# A minibinder against the ribonuclease P protein component

The target is the protein component of ribonuclease P from Saprospirales, or possibly one domain of it.

Target sequence: MSGFTRQERLKSRKTIGRLMKEGHTYMAYPLRVSWLEGCDDAGGTQVAVSVPKRHFKTAVQRNRLKRRIREAYRLHKEEWYARLGDRPVSLMLMYIAKEELPYREIEAGIAKMIRKFSD

Starting design: MNYEFEFNGVTVSVRVQRIENDDGSLYTSANPVLDVSEDDLIPAFTFELSEDGLEAYYLDDFYDEDSEELFKELEINEEAMKEIALKAMEQ

A model of the two together, with the target as the first chain:
């Protein structure tokens, strides 16, 4: 199971472009977090996950990391919404570690993302 | 800070940010974005400069065939975008 519903996945090229051009960015190692208030769909957070090819050459490895990141987000989603309230957010999570870290460290990154979030 | 550059007939907007790590150290992030047309913005790499050097991240998870063909046609690649990113960081 991928850990997200279709409505929770950020897919819009326009919105991803705006995220990179105008978004707020901070570190929650092993994740680089970018966010922008607003999304194309009504309500909630839409999430894009990226595992760039630089350190992970096979699609299998990258997809496994993406699934772990999505699962960690899904399991902490209630804490995220408690932090946000009802604000719509477009969120991009980029994995920047040079090796595949244990799930607990990816989960710690999600927890750090939530703790450090401020507008 | 956003800085605009012209590259092979397209405007490249570069977002430059200073970002703090948990240990208090800083790095600079530069995000070139192609302003192709109204409401058509295509990110073209992310560059991060720290004490350990420059890292480049290709955002292939977000590209479709049209984006990749445009990158090929306009010679959008890591080296070209790195030159632009470094110029933006020097502002």
């Amino acid at each position: 199971m991928s850990g997200f519903t279709r409505q929770e996945r950020l897919k819009s090229r326009k919105t991803i472009g705006r995220l990179m051009k105008e978004g707020h960015t901070y570190m929650a190692y092993p994740l680089r977090v970018s966010w922008l208030e607003g999304c194309d769909d009504a309500g909630g957070t839409q999430v894009a996950v990226s595992v760039p090819k630089r350190h992970f050459k096979t699609a299998v490895q990258r997809n496994r990391l993406k699934r772990r990141i999505r699962e960690a987000y899904r399991l902490h989603k209630e804490e995220w919404y408690a932090r946000l309230g009802d604000r719509p957010v477009s969120l991009m999570l980029m994995y920047i570690a040079k090796e595949e870290l244990p799930y607990r460290e990816i989960e710690a990154g999600i927890a750090k993302m939530i703790r450090k979030f401020s507008d | 800070m956003n800085y605009e550059f012209e590259f092979n007939g397209v405007t490249v907007s570069v977002r430059v940010q200073r970002i703090e790590n948990d240990d208090g150290s800083l790095y600079t992030s530069a995000n070139p974005v192609l302003d192709v047309s109204e409401d058509d913005l295509i990110p073209a790499f992310t560059f991060e400069l720290s004490e350990d050097g420059l890292e480049a991240y290709y955002l292939d998870d977000f590209y479709d065939e049209d984006s990749e063909e445009l990158f090929k046609e306009l010679e959008i690649n890591e080296e070209a975008m790195k030159e632009i990113a470094l110029k933006a960081m020097e502002q």

Structures and binding outcomes here are all computed, and none has experimental support.

The 91-residue binder lays its strands against a target helix running from R13 to E22 and the neighbouring strands that carry T25, M27 and R32. A binder loop spanning residues 57 to 64 reaches the target's P52, K53, M92 and M94. Acidic binder side chains pair with lysines and arginines around the site. Each round edits the baseline, meaning the best design so far.

## The loop between strands 2 and 3

Round 1 makes D22Y, and the outcome for predicted engagement of the target is a loss. Binder D22 forms salt bridges with the target's K112 and K116. Tyrosine adds bulk and removes the charge that plausibly anchors this loop. The variant has no reliable modelled pose, so its contacts are unknown.

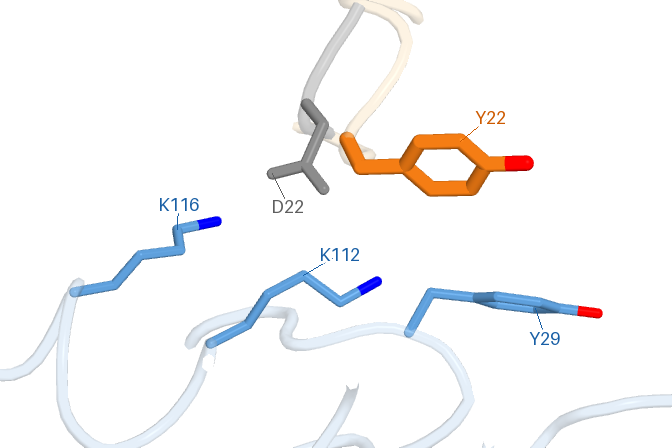
D22Y near the target's Y29, K112 and K116, with the old side chain gray, the new one orange and target residues blue. Each close-up shows one of several predicted models, with close polar atoms joined by dashes; a bond that most other predictions lack is treated as absent in the text.

The short version for round 2, Q17R with D22N: much worse predicted binding. Asparagine keeps the size of D22 but not its charge. On strand 2, arginine replaces a glutamine hydrogen-bonded to target T25. Both edits add net positive charge opposite a basic surface, which may explain the result, though the pose is again uncertain and their effects cannot be separated.

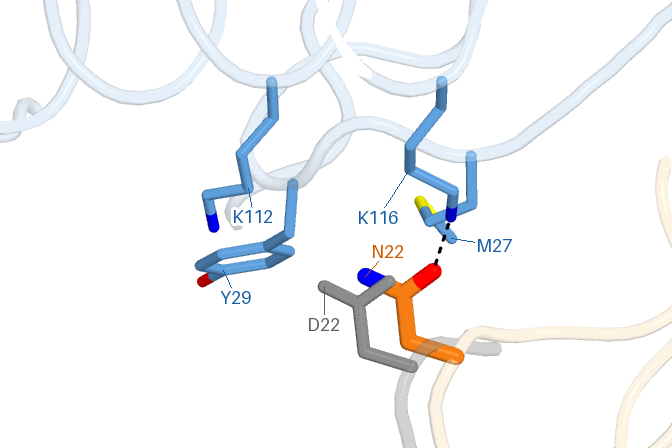
D22N with the target's M27, Y29, K112 and K116.

## Acidic residues facing the target's R13, K14 and K66

Round 3 assesses D40A with D61P, and the binder is predicted to underperform the baseline. Alanine on strand 4 gives up the salt bridge to target R13. Loop residue D61 loses hydrogen bonds to target S50 and the V51 backbone, plus a salt bridge to K66. Proline rests against target I16 and M92 instead, apparently too little compensation.

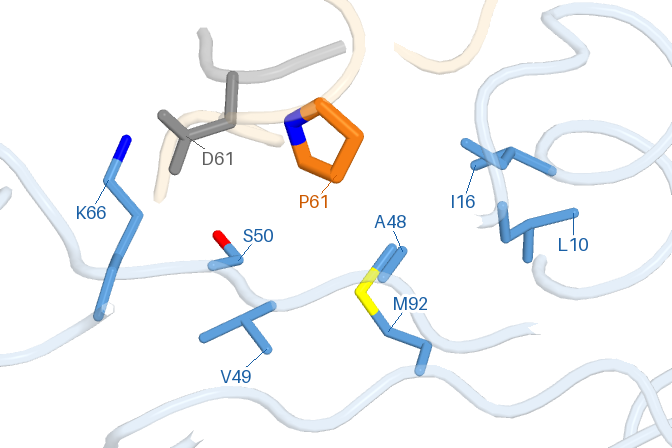
D61P among target residues including I16, S50, K66 and M92.

In round 4, D39E improves predicted engagement and is carried forward. The loop aspartate has a salt bridge with target K14, whereas the longer glutamate only grazes it. Elsewhere, binder N2 gains a hydrogen bond to the target's K21 backbone, and binder Q17 switches from target T25 to R32. The local contacts do not explain the gain.

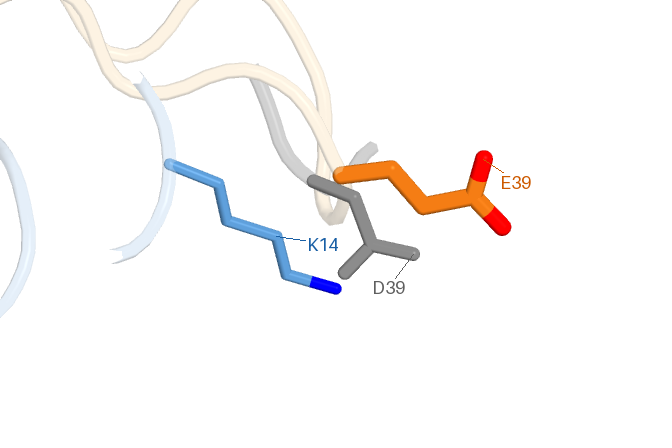
D39E beside target K14.

For D40N in round 5, the short version is weaker predicted binding. Asparagine is nearly the shape of aspartate, yet it keeps no lasting contact with target R13, just as alanine keeps none. This lone edit suggests that the charge is what counts at position 40.

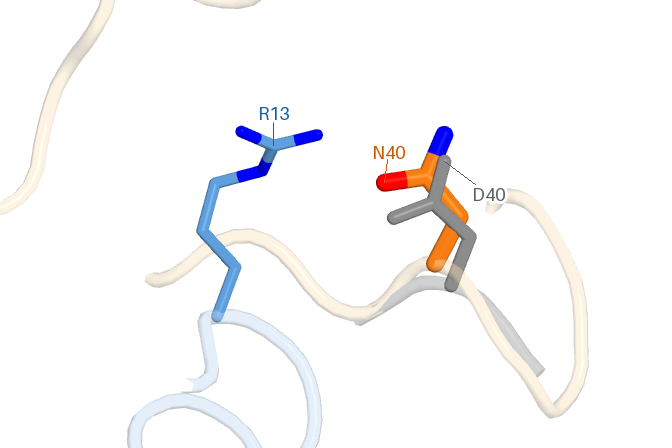
D40N beside target R13.

## Strand 2 at the end of the target helix

Round 6 assesses R15Q with M81K, and the model puts the binder far below the baseline. Binder R15 hydrogen-bonds to the backbone of target K21 and G23 and lies against K21 and E22. M81, in helix 2, has no regular target contact. With no dependable pose, it is unclear whether the shorter residue at 15 or the new charge at 81 is responsible.

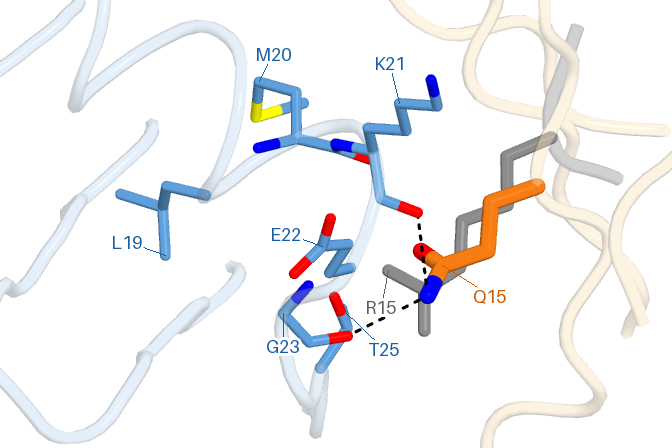
R15Q near target residues L19 to G23 and T25.

Round 7 pairs R15N with S67A, and predicted engagement is essentially unchanged, so the baseline stays. Asparagine keeps the hydrogen bonds to the target's K21 and G23 backbone, suggesting that a neutral donor can serve here. In helix 1, alanine replaces the serine's hydrogen bond to target R13 with simple packing.

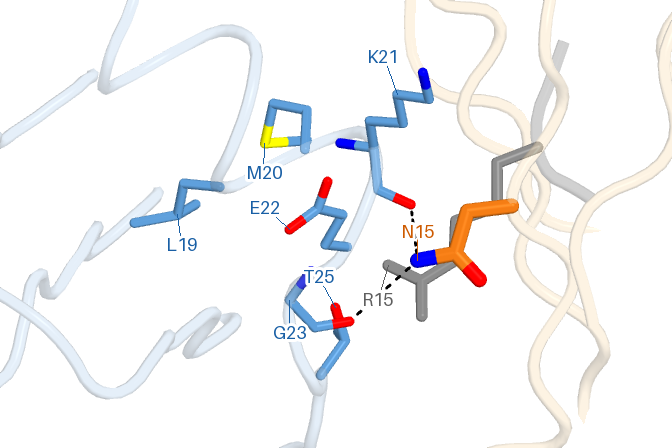
R15N near target residues L19 to G23 and T25.

## The loop after strand 5 and nearby strands

The short version for round 8, D60E with D64G: worse predicted binding. Glutamate still lies against target K53 but loses the aspartate's salt bridge. Glycine cannot form the bridge D64 makes to target R13 and may also loosen the loop. Either loss could account for the drop.

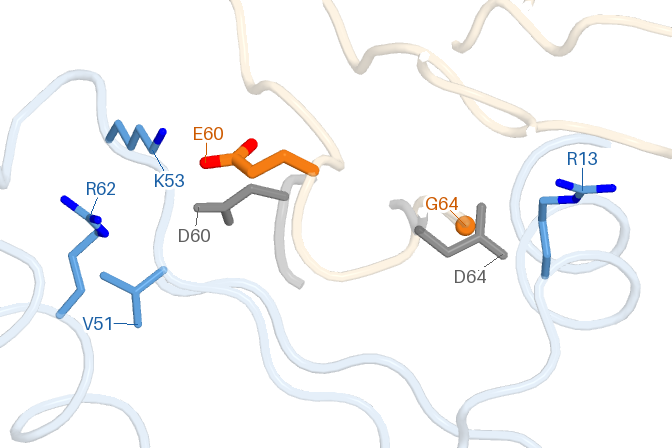
D60E and D64G with the target's R13, V51, K53 and R62.

Round 9 assesses P32L with A56E; the binder is predicted to outperform the baseline, and both edits stay. On strand 5, glutamate turns a glancing contact with target R54 into a salt bridge. On strand 3, leucine just brushes target M20, but it restores a backbone NH that proline lacks and may regularize the strand. Its neighbour N31 gains a hydrogen bond to the M20 backbone. Either edit could be contributing.

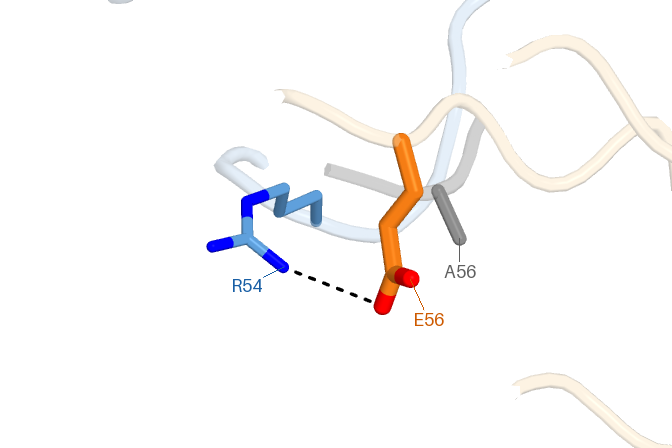
A56E beside target R54.

In round 10, L41Y with Y57L raises predicted engagement, and the pair joins the baseline. Tyrosine on strand 4 covers the same target residues as leucine, G17, R18 and K21, with a broad ring suited to the flat spot a glycine leaves on a helix. L57 keeps the packing on target P52, drops that on M94 and I96, and gains a backbone-to-backbone hydrogen bond with K53. The smaller side chain may let the chains approach, though neither edit is tested alone.

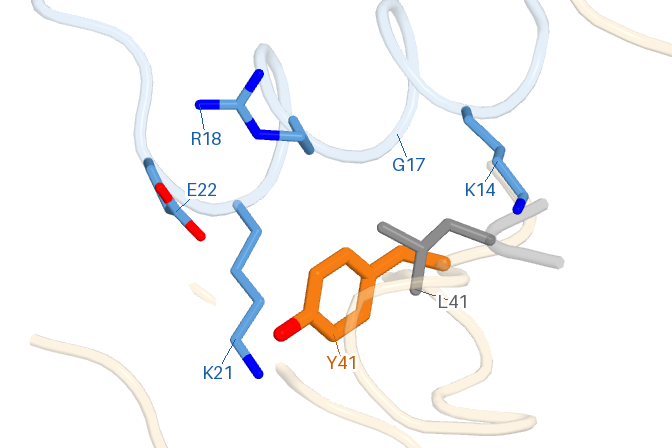
L41Y with the target's K14, G17, R18, K21 and E22.

## Strands 3 and 4

The short version for N31H with Y41H in round 11: far worse predicted binding. H31 still touches target M20 and hydrogen-bonds to R32, but loses the bond to the M20 backbone. H41 only skims the helix that tyrosine covers. A smaller, more polar ring probably fits that surface poorly, although the edits share the result.

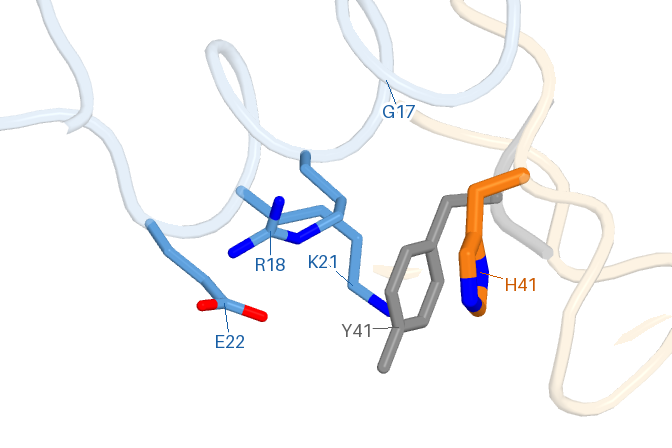
Y41H with the target's G17, R18, K21 and E22.

Round 12 assesses Y27S with P43D, and the binder falls well short of the baseline in the model. Binder Y27 packs against target M27, R32 and I96, all beyond serine's reach. Binder P43 nestles against target R13, I16, G17 and M20, while aspartate retains only I16. Both edits put polar groups on largely nonpolar patches, a plausible reason for the fall.

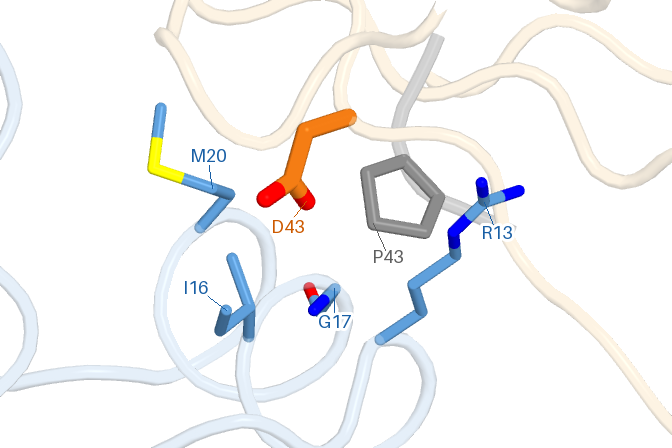
P43D with the target's R13, I16, G17 and M20.

Round 13 makes E48L, and the outcome for predicted engagement is a large loss. The strand 4 glutamate only brushes target H55 and K98, and leucine only brushes R32 and I96, so direct contacts explain little. However, E48 pairs with target R32 or K98 in other models, suggesting that negative charge suits this spot. Binder Q17 also loses hold of target T25.

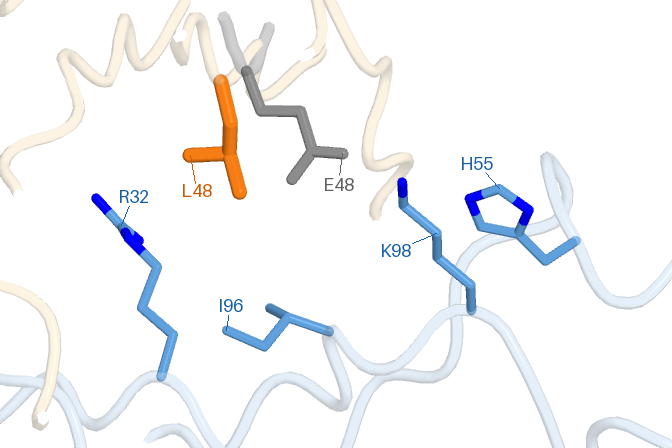
E48L with the target's R32, H55, I96 and K98.

## Helix 1, strand 2 and the loop after strand 5

The short version for round 14, Y63W with E65A: better predicted binding, and both edits are kept. Neither loop position 63 nor helix 1 position 65 holds a target contact before or after. The edits might steady the binder itself, since alanine favors helices, but the interface contacts offer no explanation.

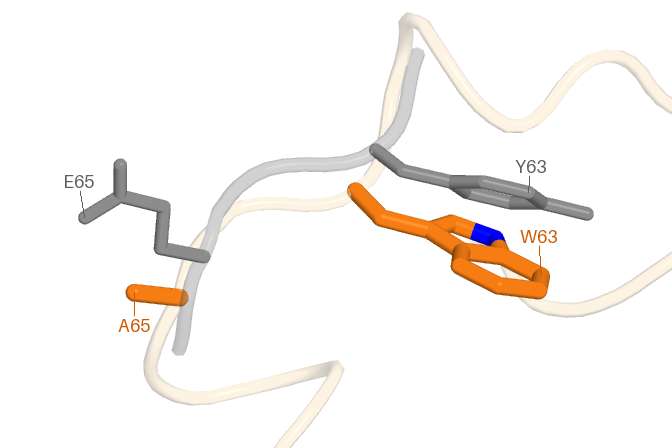
Y63W and E65A, with no target residue close enough to be drawn.

Round 15 assesses V12I with R15Q, and the binder is predicted to trail the baseline. Strand 2 position 12 stays clear of the target, and Q15 reproduces the arginine's contacts with target K21, E22 and G23. Farther away, binder L57 loses its backbone hydrogen bonds to target K53 and R54. Both designs containing Q15 fare worse, but each carries another edit, so the cause remains open.

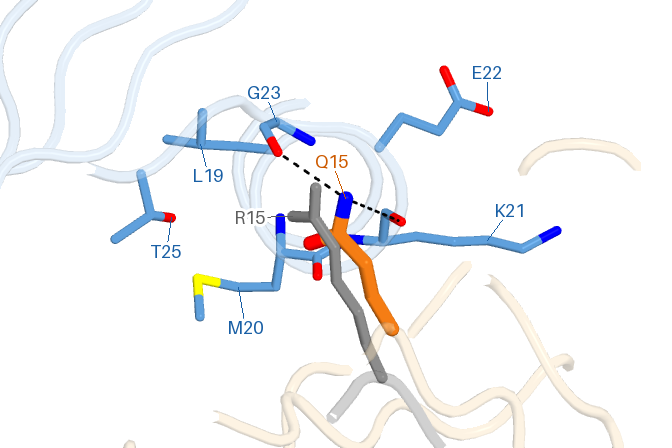
R15Q with the target's L19 to G23 and T25.

In round 16, P43G with Y58H sharply reduces predicted engagement. Glycine abandons the proline's packing on the target helix and makes strand 4 more flexible. Loop residue Y58 lies along target K53 and R54, whereas histidine merely grazes P52. Both lost surfaces may matter.

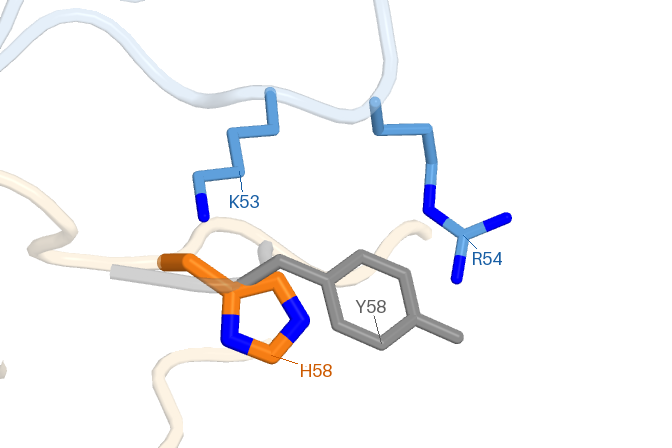
Y58H with the target's K53 and R54.

The short version for I19L with L59I in round 17: little predicted change, and the baseline stands. On strand 2, L19 keeps target T25 and M27 while trading Y26 for R32. In the loop, I59 shifts from target P52 and M94 to M20. These positions seem to accept either of the similar aliphatic shapes.

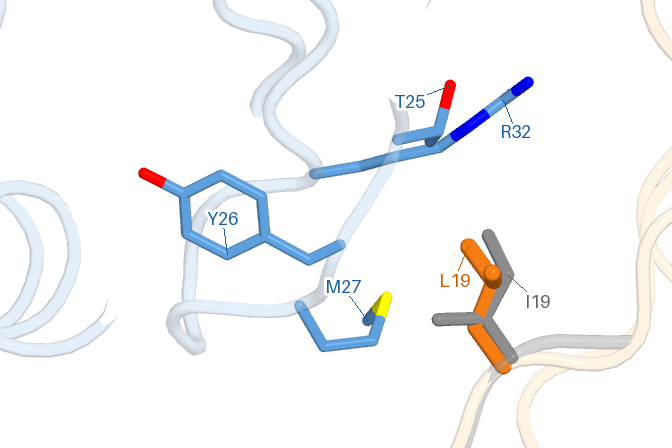
I19L with the target's T25, Y26, M27 and R32.

Round 18 assesses L57S, and the binder is predicted to underperform the baseline by a wide margin. Leucine here packs against target P52 and M94 while its backbone bonds to K53 and R54. Serine loses those bonds and hardly reaches either side chain. Nonpolar bulk, which tyrosine also supplies, probably holds this loop against the target.

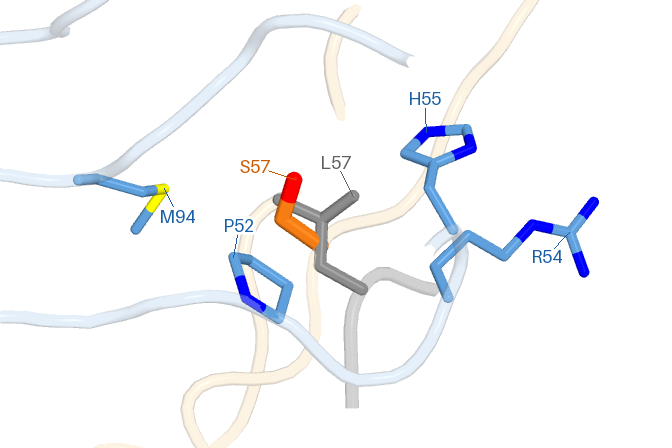
L57S with the target's P52, R54, H55 and M94.

## The whole interface

The best design comes from round 14 and carries P32L, D39E, L41Y, A56E, Y57L, Y63W and E65A. It is predicted to bind far better than the start, with a confidently modelled interface.

Final design: MNYEFEFNGVTVSVRVQRIENDDGSLYTSANLVLDVSEEDYIPAFTFELSEDGLEELYLDDFWDADSEELFKELEINEEAMKEIALKAMEQ

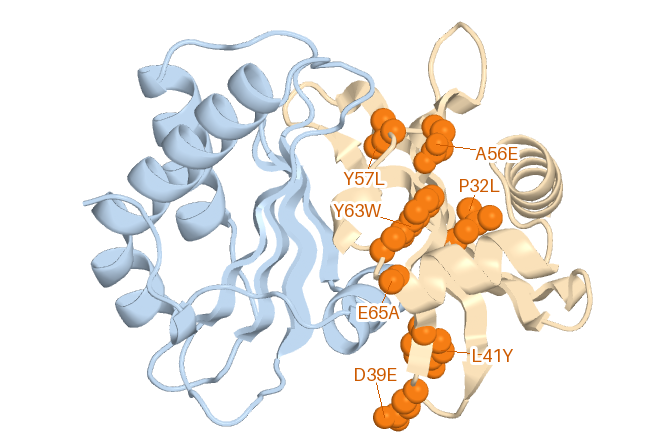
The final complex, with the target pale blue, the binder pale orange and side chains that differ from the start as orange spheres.

The predictions favor a nonpolar centre ringed by acidic residues. Binder Y41 and P43 cover the target helix around G17, Y27 covers target M27 and I96, and L57 sits on target P52 and M94, with Y58 along K53 and R54. The evidence is most direct for leucine at 57, since the others change only in paired edits. Binder positions 19 and 59 tolerate the aliphatic swap, while hydrogen-bonding side chains at 15, 17 and 31 engage the target's backbone, T25 and R32.

Around the rim, single edits support keeping binder D22 opposite target K112 and K116, D40 opposite R13, and E48 near R32 and K98. Paired edits also point to aspartates at 60, 61 and 64, facing target K53, K66 and R13. The predictions argue against neutralizing these acids or putting small or polar side chains in place of the residues that cover the nonpolar patches.